# Fitting a minibinder to an AraC family regulator

How can a small helical protein hold on to a surface where greasy side chains lie among charged and polar ones? That was the problem at this site on an AraC family transcriptional regulator from Dyadobacter. Tryptophan, proline and leucine offered nonpolar surface, while nearby glutamates and threonines needed either water or a hydrogen-bonding partner.

The target sequence: MEPTATTIHAGRIDCLAAKGPLAAGQLPGCWVILHLEDSGQLLFTSGQSLLAGSWPLAGRQGFYCAFMPLFMPEKLARRIERLSIFTAKPKWVVELSEGQAAAVSRIFELLVEELTSEYAHKLDLMRNYVVQMIHFGLKNAGGGS

The starting binder, 63 residues long: MTPEFKKAQRRIVYVLETTNDPKIIDAAGNRFIALFRKDPDAQKSFYARKVLNAINLARAARQ

Predicted complex (target, then binder):
């Protein structure tokens, strides 16, 4: 069986350039979540912004998730778009507590495992993991609003 | 947006999530595009424009 068409990618950051959506040419269409474990940060950006070199990732430790907006059900994708979390200027960066960083790392580990799962509802489960990370971004940023 | 357009949109999204078969992608994608071009509300929709972009990226990846 061929793998399913990929509207979501996730993995370790060092794999992003070599084996992820950059290798597939899909990154420009994606929303991107980065968990920078070496600095305890959770970052939300677009694939276009990442390709433009706005985030130098060489040597960084952590996880990425890149997904197309259509990965989400339409109503949810519209809500996320209205929040502007992936297109914000200045970029949406959240400083995580030690406990929050551990929780986000576990969510990423589960997401990465699910990418290769044969679970019948894996896309719905992966949507839940991504939504949890978005809520970490929303609850902890506030950004001085 | 028409119900016919919404159905075509759901179809191509499902196809892009579930297969890499270019024949299936092109059939569903071409129907989406034909209806998109006739529907001004679809052309203004953030989601519909992202679906169009994903179709274009899937086709470009085969080249």
């Amino acid at each position: 069986m061929e793998p399913t068409a990929t509207t979501i990618h996730a993995g370790r950051i060092d794999c992003l350039a070599a084996k992820g959506p950059l290798a597939a040419g899909q990154l420009p269409g994606c929303w991107v979540i980065l968990h920078l474990e070496d600095s305890g940060q959770l970052l939300f950006t677009s694939g276009q912004s990442l390709l433009a070199g706005s985030w130098p990732l060489a040597g960084r430790q952590g996880f990425y998730c890149a997904f197309m907006p259509l990965f989400m059900p339409e109503k949810l994708a519209r809500r996320i778009e209205r929040l502007s979390i992936f297109t914000a200027k200045p970029k949406w960066v959240v400083e995580l507590s030690e406990g929050q960083a551990a929780a986000v790392s576990r969510i990423f580990e589960l997401l990465v495992e699910e990418l290769t799962s044969e679970y019948a509802h894996k896309l719905d489960l992966m949507r839940n993991y991504v939504v949890q990370m978005i809520h970490f971004g929303l609850k902890n940023a506030g950004g001085g609003s | 947006m028409t119900p016919e357009f919404k159905k075509a949109q759901r179809r191509i999204v499902y196809v892009l999530e579930t297969t890499n078969d270019p024949k299936i992608i092109d059939a569903a994608g071409n129907r989406f595009i034909a209806l998109f071009r006739k529907d001004p509300d679809a052309q203004k929709s953030f989601y519909a424009r992202k679906v169009l972009n994903a179709i274009n990226l899937a086709r470009a990846a085969r080249q």

The structures here were all computed, and every effect on binding came from calculation rather than experiment. At the outset, the binder's helix 4 lay across target Trp31, Pro69 and Leu70, while its helix 1 reached target Glu74, Leu123 and Arg127. A script made each candidate by editing the incumbent, the best design up to that point.

## 1. F46G

We begin in helix 4, where binder Phe46 rested against target Trp31, Pro69 and Glu81. F46G was computed to be strongly unfavorable, leaving the starting design as the incumbent. No reliable complex emerged. Glycine removes the whole ring and also destabilizes helices, and either effect could have mattered.

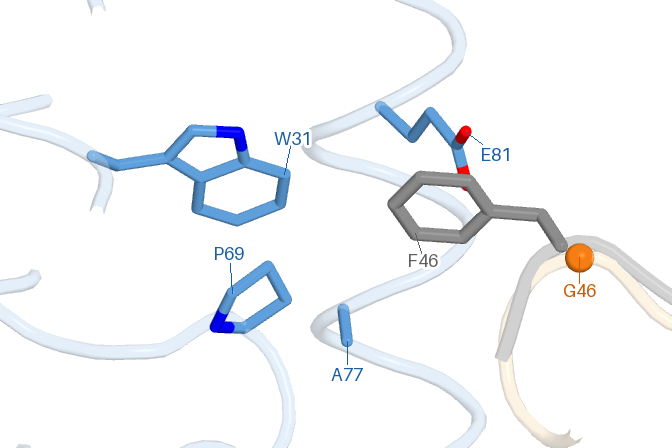
F46G near target Trp31, Pro69, Ala77 and Glu81, with the old side chain gray, the new one orange and target residues blue. The close-ups each come from a single predicted structure, whose polar contacts are dashed; the text goes by what most predictions agree on, which may be fewer bonds.

## 2. L57H

Farther along that helix, binder Leu57 only grazed target Gly25, Gln26 and Gly29. L57H was predicted to be harmless but no real improvement, and was not kept. The histidine lay against target Gly25 and hydrogen-bonded to its backbone, while binder Leu16 gained a backbone bond to target Thr6. Perhaps these bonds merely replaced bonds to water.

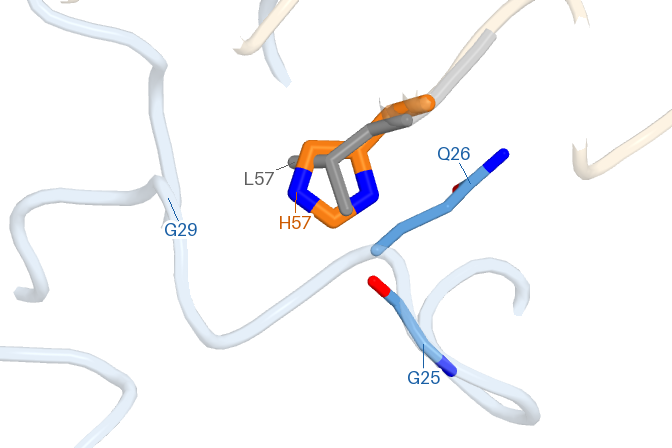
L57H beside target Gly25, Gln26 and Gly29.

## 3. N20G + Y47S

Binder Asn20, in a loop, touched target Ala5, and Tyr47 in helix 4 covered target Leu70, Glu74 and Ala77. Together, N20G + Y47S were expected to reduce affinity sharply and were discarded. The binder could not be placed with confidence. Losing the ring was a plausible cause, though the loop edit may have contributed.

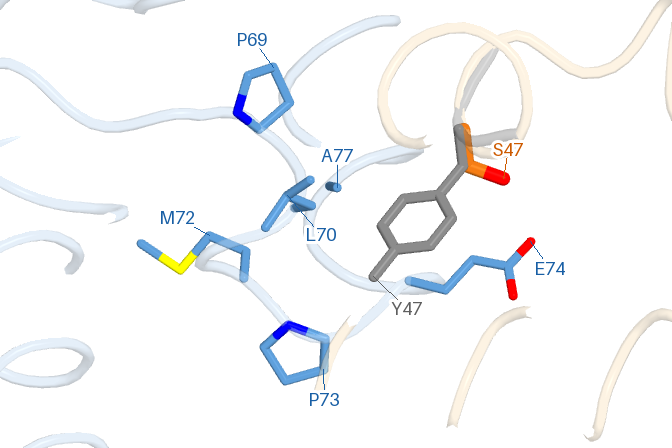
Y47S, laid onto the earlier pose, with target Leu70, Glu74 and Ala77.

## 4. L16D

In helix 1, binder Leu16 sat at the fringe of target Ala5, Thr6, Thr7 and Leu70. L16D was predicted to be very harmful and was dropped. With no trustworthy pose to inspect, we can only infer that a carboxylate was costly beside nonpolar surface, or disturbed the binder's own fold.

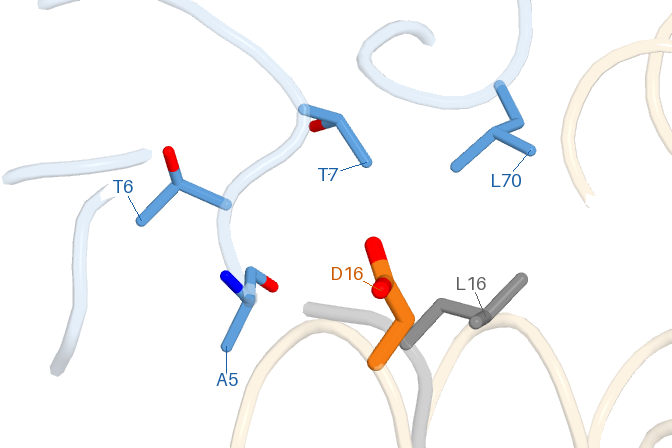
L16D near target Ala5, Thr6, Thr7 and Leu70.

## 5. N53Q + R62Y

Both positions lay in helix 4: binder Asn53 brushed target Gly29, and Arg62 had no lasting contact. N53Q + R62Y was computed to be favorable and became the incumbent. Gln53 came lightly within reach of target Pro28, Gly29 and Gln48, while Tyr62 stayed clear. These contacts did not explain the gain, and neither edit could be credited alone.

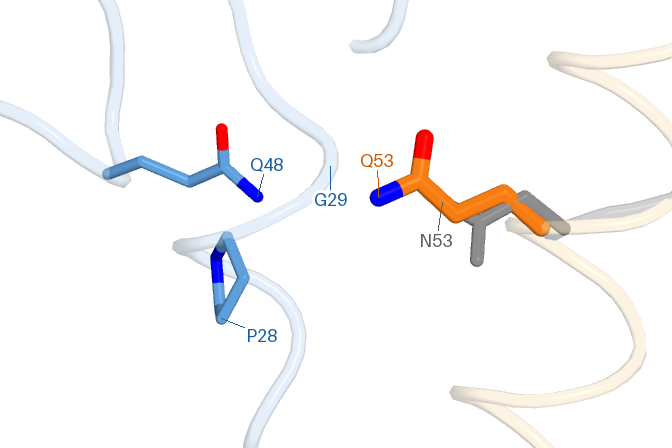
N53Q facing target Pro28, Gly29 and Gln48.

## 6. F46I + K50M

Binder Phe46 leaned on target Trp31, Pro69 and Glu81, and Lys50, a helical turn away, shared Pro69. The prediction for F46I + K50M was severe harm, so the incumbent stayed. No credible docking arrangement was found. Both replacements were hydrophobic, suggesting that greasiness alone was not enough for this pair of positions.

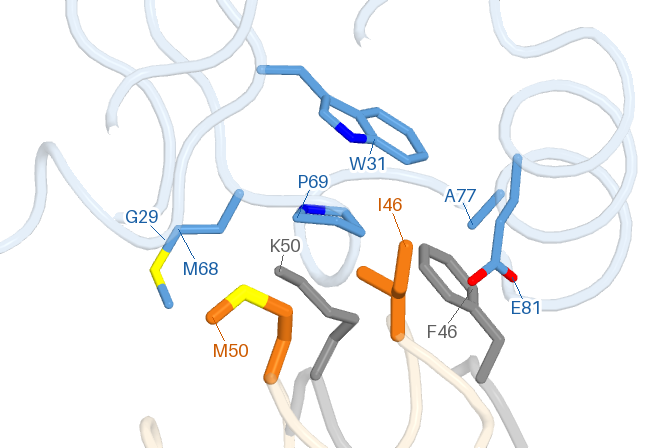
F46I + K50M around target Trp31, Met68, Pro69 and Glu81.

## 7. Y47F

Y47F removed just the hydroxyl from the binder ring that lay over target Leu70, Glu74 and Ala77. This edit was expected to enhance affinity and was carried forward. Phe47 kept the same partners. The tyrosine had shown no hydrogen bond to the target, so the edit may have spared a polar group from shedding water for nothing.

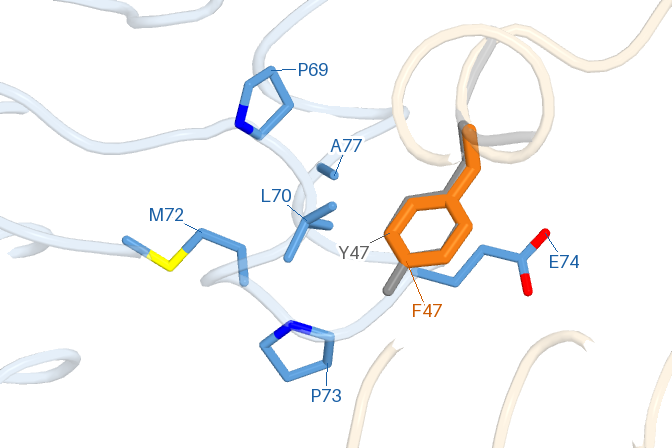
Y47F against target Leu70, Glu74 and Ala77.

## 8. F46L + F47W

Next came both binder rings, Phe46 against target Trp31, Pro69 and Glu81, and Phe47 against target Leu70, Glu74 and Ala77. F46L + F47W was computed to be highly unfavorable and was set aside. The binding mode became uncertain. Leucine may have lacked the necessary flat face, tryptophan may have been too large, or both.

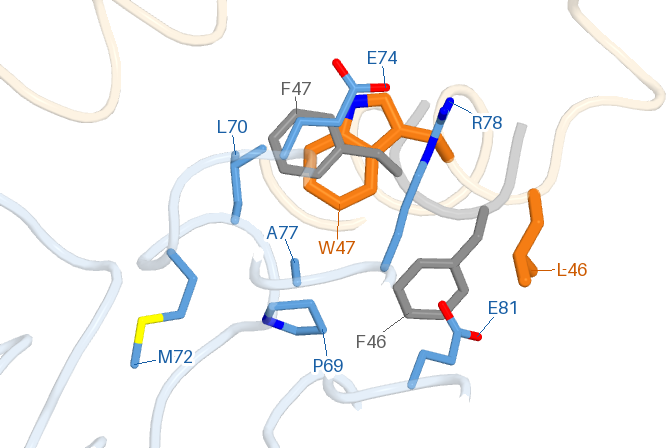
F46L + F47W among target Pro69, Leu70, Glu74, Ala77 and Glu81.

## 9. E17L

Back in helix 1, binder Glu17 touched target Leu123 and formed a salt bridge with target Arg127. E17L was expected to reduce affinity and was not adopted. The binder took a different pose, with Leu17 against target Thr6, Thr7 and Met68 and its backbone bonded to target Gln26. A purely nonpolar side chain apparently did not support the earlier arrangement.

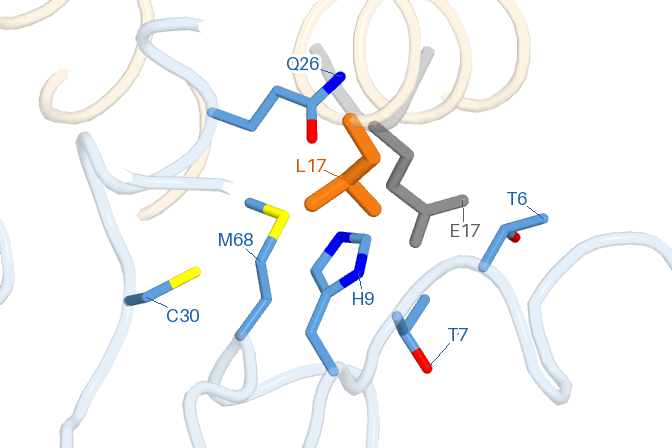
E17L, with the old binder laid onto the new pose, near target Thr6, Thr7, Gln26 and Met68.

## 10. K50G

Binder Lys50 lay against target Pro69, a reminder that lysine has a hydrocarbon stem as well as a charge. K50G was predicted to do great harm, and the incumbent held. No dependable pose remained, perhaps because glycine both uncovered the proline and loosened helix 4.

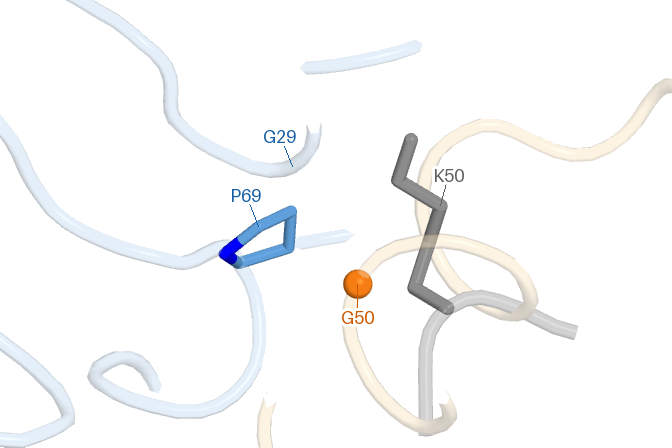
K50G beside target Gly29 and Pro69.

## 11. N20Y + F46D

In the incumbent, binder Asn20 skimmed target Thr4 and Thr6, while Phe46 still met target Trp31, Pro69 and Glu81. A large loss of affinity was expected from N20Y + F46D, which was rejected. The complex could not be modelled convincingly. Aspartate would have traded the ring for a negative charge near target Glu81, although the tyrosine's share was unknown.

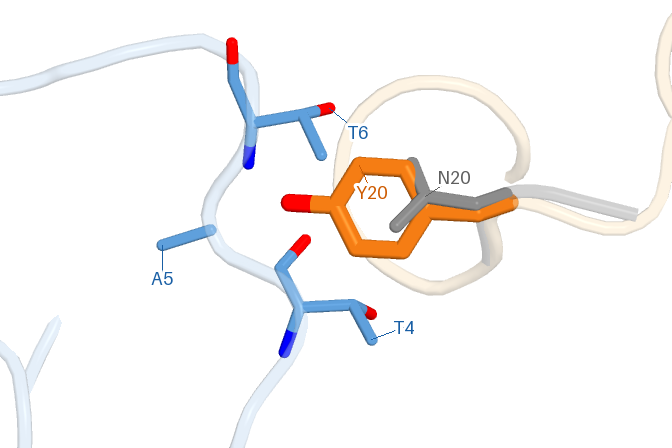
N20Y, laid onto the earlier pose, near target Thr4, Ala5 and Thr6.

## 12. E17N

E17N put a shorter, neutral amide in place of binder Glu17, the partner of target Leu123 and Arg127. It was computed to be strongly favorable, and this candidate became the incumbent.

Asn17 gave up the salt bridge, instead nestling against target Thr7 and hydrogen-bonding both to it and to the backbone of target Leu70. Binder Leu16 settled against target Leu70, and binder Gln53 bonded to the backbone of target Pro28. An amide can donate and accept hydrogen bonds, which leucine's side chain cannot, and that probably helped seat both helices.

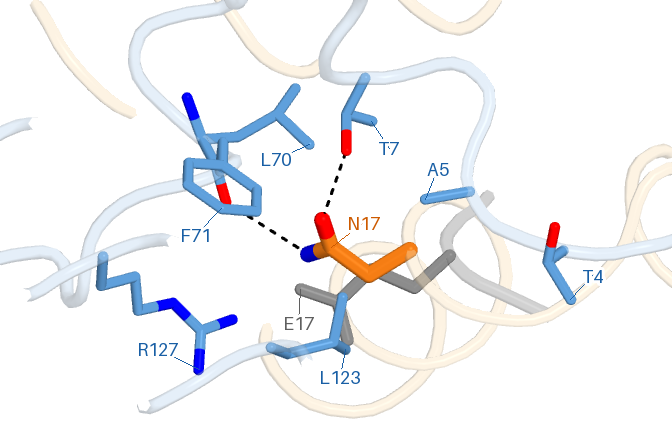
E17N with target Thr7, Leu70, Leu123 and Arg127.

## 13. K50W

K50W placed an indole where binder Lys50 met target Pro69. This was predicted to be very harmful and was not retained. Trp50 spread over target Trp31, Pro69, Ala77 and Glu81, and binder Ala54 reached target Leu70, but binder Phe46 lost Trp31 and Pro69. The new ring seemed to displace a better-fitting neighbor.

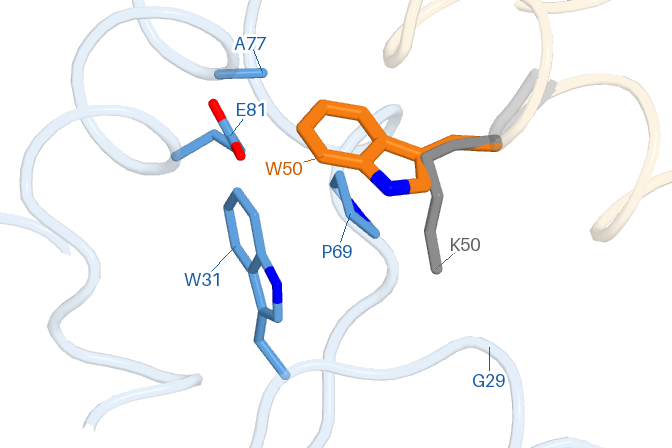
K50W among target Trp31, Pro69, Ala77 and Glu81.

## 14. T19V + S45K

Binder Thr19 and Ser45 were loop residues without persistent target contacts. T19V + S45K was expected to reduce affinity greatly, so the incumbent remained. No well-defined complex resulted, and interface contacts could not explain why. Small hydroxyl residues often stabilize turns and helix ends, so the binder's own structure may have suffered.

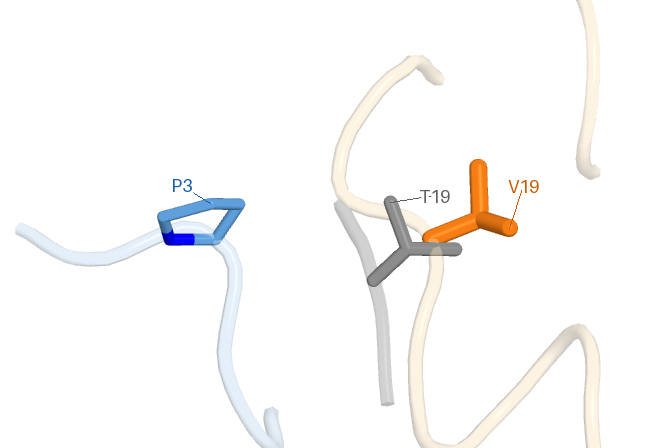
T19V, laid onto the earlier pose, near target Pro3.

## 15. L16F + K50Y

Binder Leu16 now rested on target Leu70, and Lys50 on target Pro69. Calculation made L16F + K50Y markedly unfavorable, and it went no further. Both rings kept those partners, and Phe16 added a backbone bond to target Thr6. However, binder Phe46 shifted from Pro69 toward target Ala77 and Arg78, and binder Gln53 lost its bond to target Pro28. This resembled the crowding with Trp50, though either edit could have been responsible.

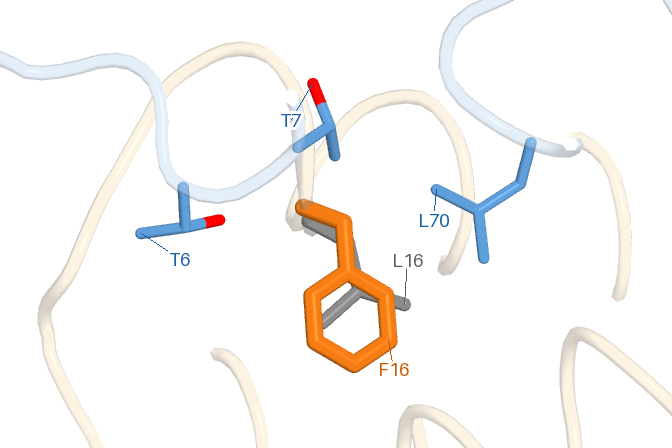
L16F beside target Thr6, Thr7 and Leu70.

## 16. Q53M + A54F

In helix 4, binder Gln53 bonded to the backbone of target Pro28, and Ala54 touched target Met68. Q53M + A54F was predicted to be severely harmful and was discarded. Met53 lay against target Gly29, and Phe54 against target Gln26, Gly29, Met68 and Leu70. The wider coverage apparently could not offset the lost hydrogen bond, the added bulk, or both.

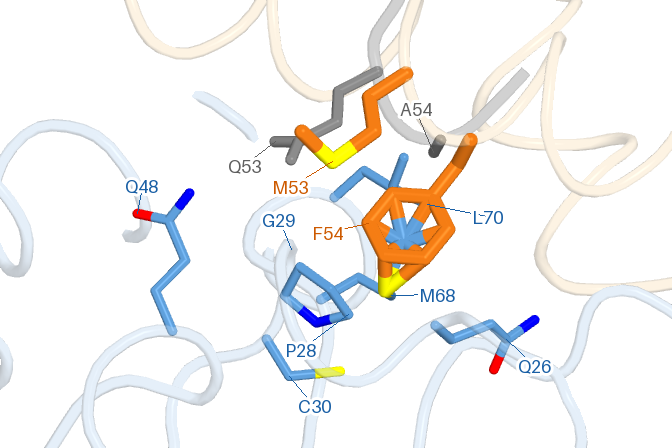
Q53M + A54F near target Gln26, Pro28, Gly29, Met68 and Leu70.

## 17. K50D

K50D shortened binder Lys50, the neighbor of target Pro69, and reversed its charge. Affinity was expected to fall, and lysine was kept. Asp50 still touched Pro69 and bonded to the backbone of target Leu70, while binder Ala54 gained contact with Leu70. Binder Gln53 lost its bond to target Pro28, suggesting that the helix had shifted at a net cost.

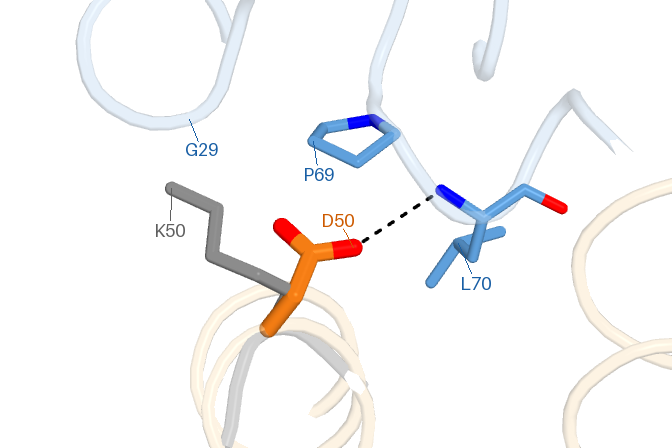
K50D with target Gly29, Pro69 and Leu70.

## 18. T19W + L57W

Binder Thr19 had no stable partner, and Leu57 lightly met target Gly25, Gln26, Gly29 and Met68. The pair T19W + L57W was computed to be unfavorable, leaving the incumbent in place. Trp19 just reached target Thr4, and Trp57 covered target Gln26, Pro28, Gly29 and Met68. Binder Gln53 lost its bond to Pro28, possibly crowded by the nearby indole, though the edits were not separated.

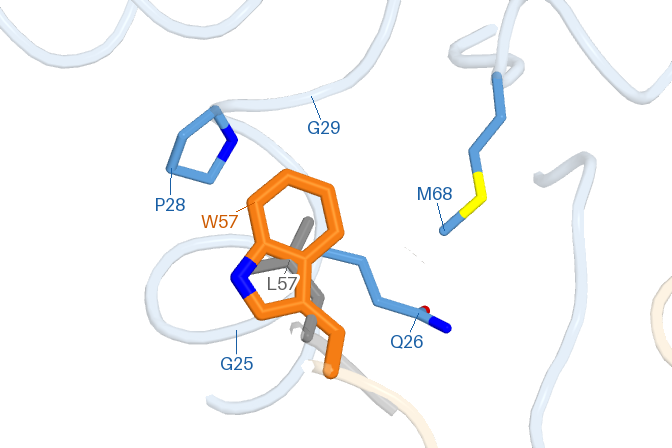
L57W over target Gln26, Pro28, Gly29 and Met68.

## 19. A54P

Binder Ala54 sat within helix 4, its methyl against target Met68. A54P was predicted to be highly harmful and was rejected. Pro54 contacted target Met68 and Leu70, but the bond from binder Gln53 to target Pro28 disappeared. Proline lacks the amide hydrogen that a helix needs, so local distortion was a likely cause.

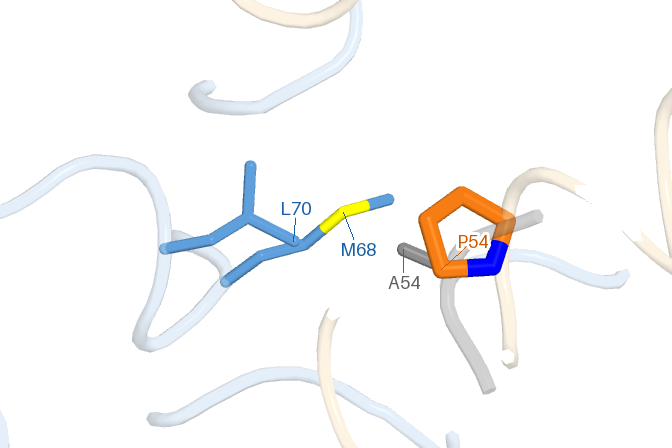
A54P against target Met68 and Leu70.

## What this target wants from a binder

The best design carried E17N + Y47F + N53Q + R62Y. Its interface was modelled with confidence, and it was predicted to bind far better than the start.

The final sequence: MTPEFKKAQRRIVYVLNTTNDPKIIDAAGNRFIALFRKDPDAQKSFFARKVLQAINLARAAYQ

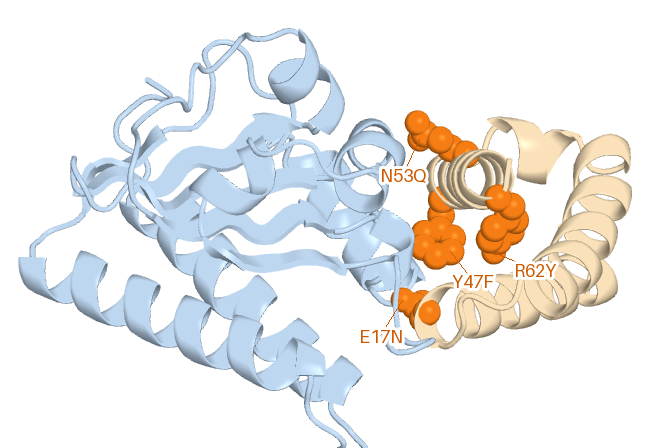
The final complex, with the target pale blue, the binder pale orange and the side chains that differ from the start as orange spheres.

The predictions favored a nonpolar center on helix 4: binder Phe46 against target Trp31, Pro69 and Glu81, and Phe47, without a hydroxyl, against target Leu70, Glu74 and Ala77. Slender Lys50 suited target Pro69, and small Ala54 suited target Met68. Binder Leu16 and Val51 added hydrophobic cover for target Leu70.

Around that center, the models favored neutral amides. Binder Asn17, bonded to target Thr7 and the Leu70 backbone, was preferred to a salt-bridging glutamate. Binder Gln53 bonded to the target Pro28 backbone, although its own contribution was never isolated. Binder Gln9 also bonded to target Glu74 but was never varied, and Tyr62 had no evident interface role.

The predictions argued against glycine at binder position 46, aspartate at 16, leucine at 17, proline at 54, and glycine, aspartate or tryptophan at 50. Even loop edits away from the contacts called for caution. Above all, they gave no reward for extra contact that came at the expense of the Phe46 ring or the Gln53 hydrogen bond.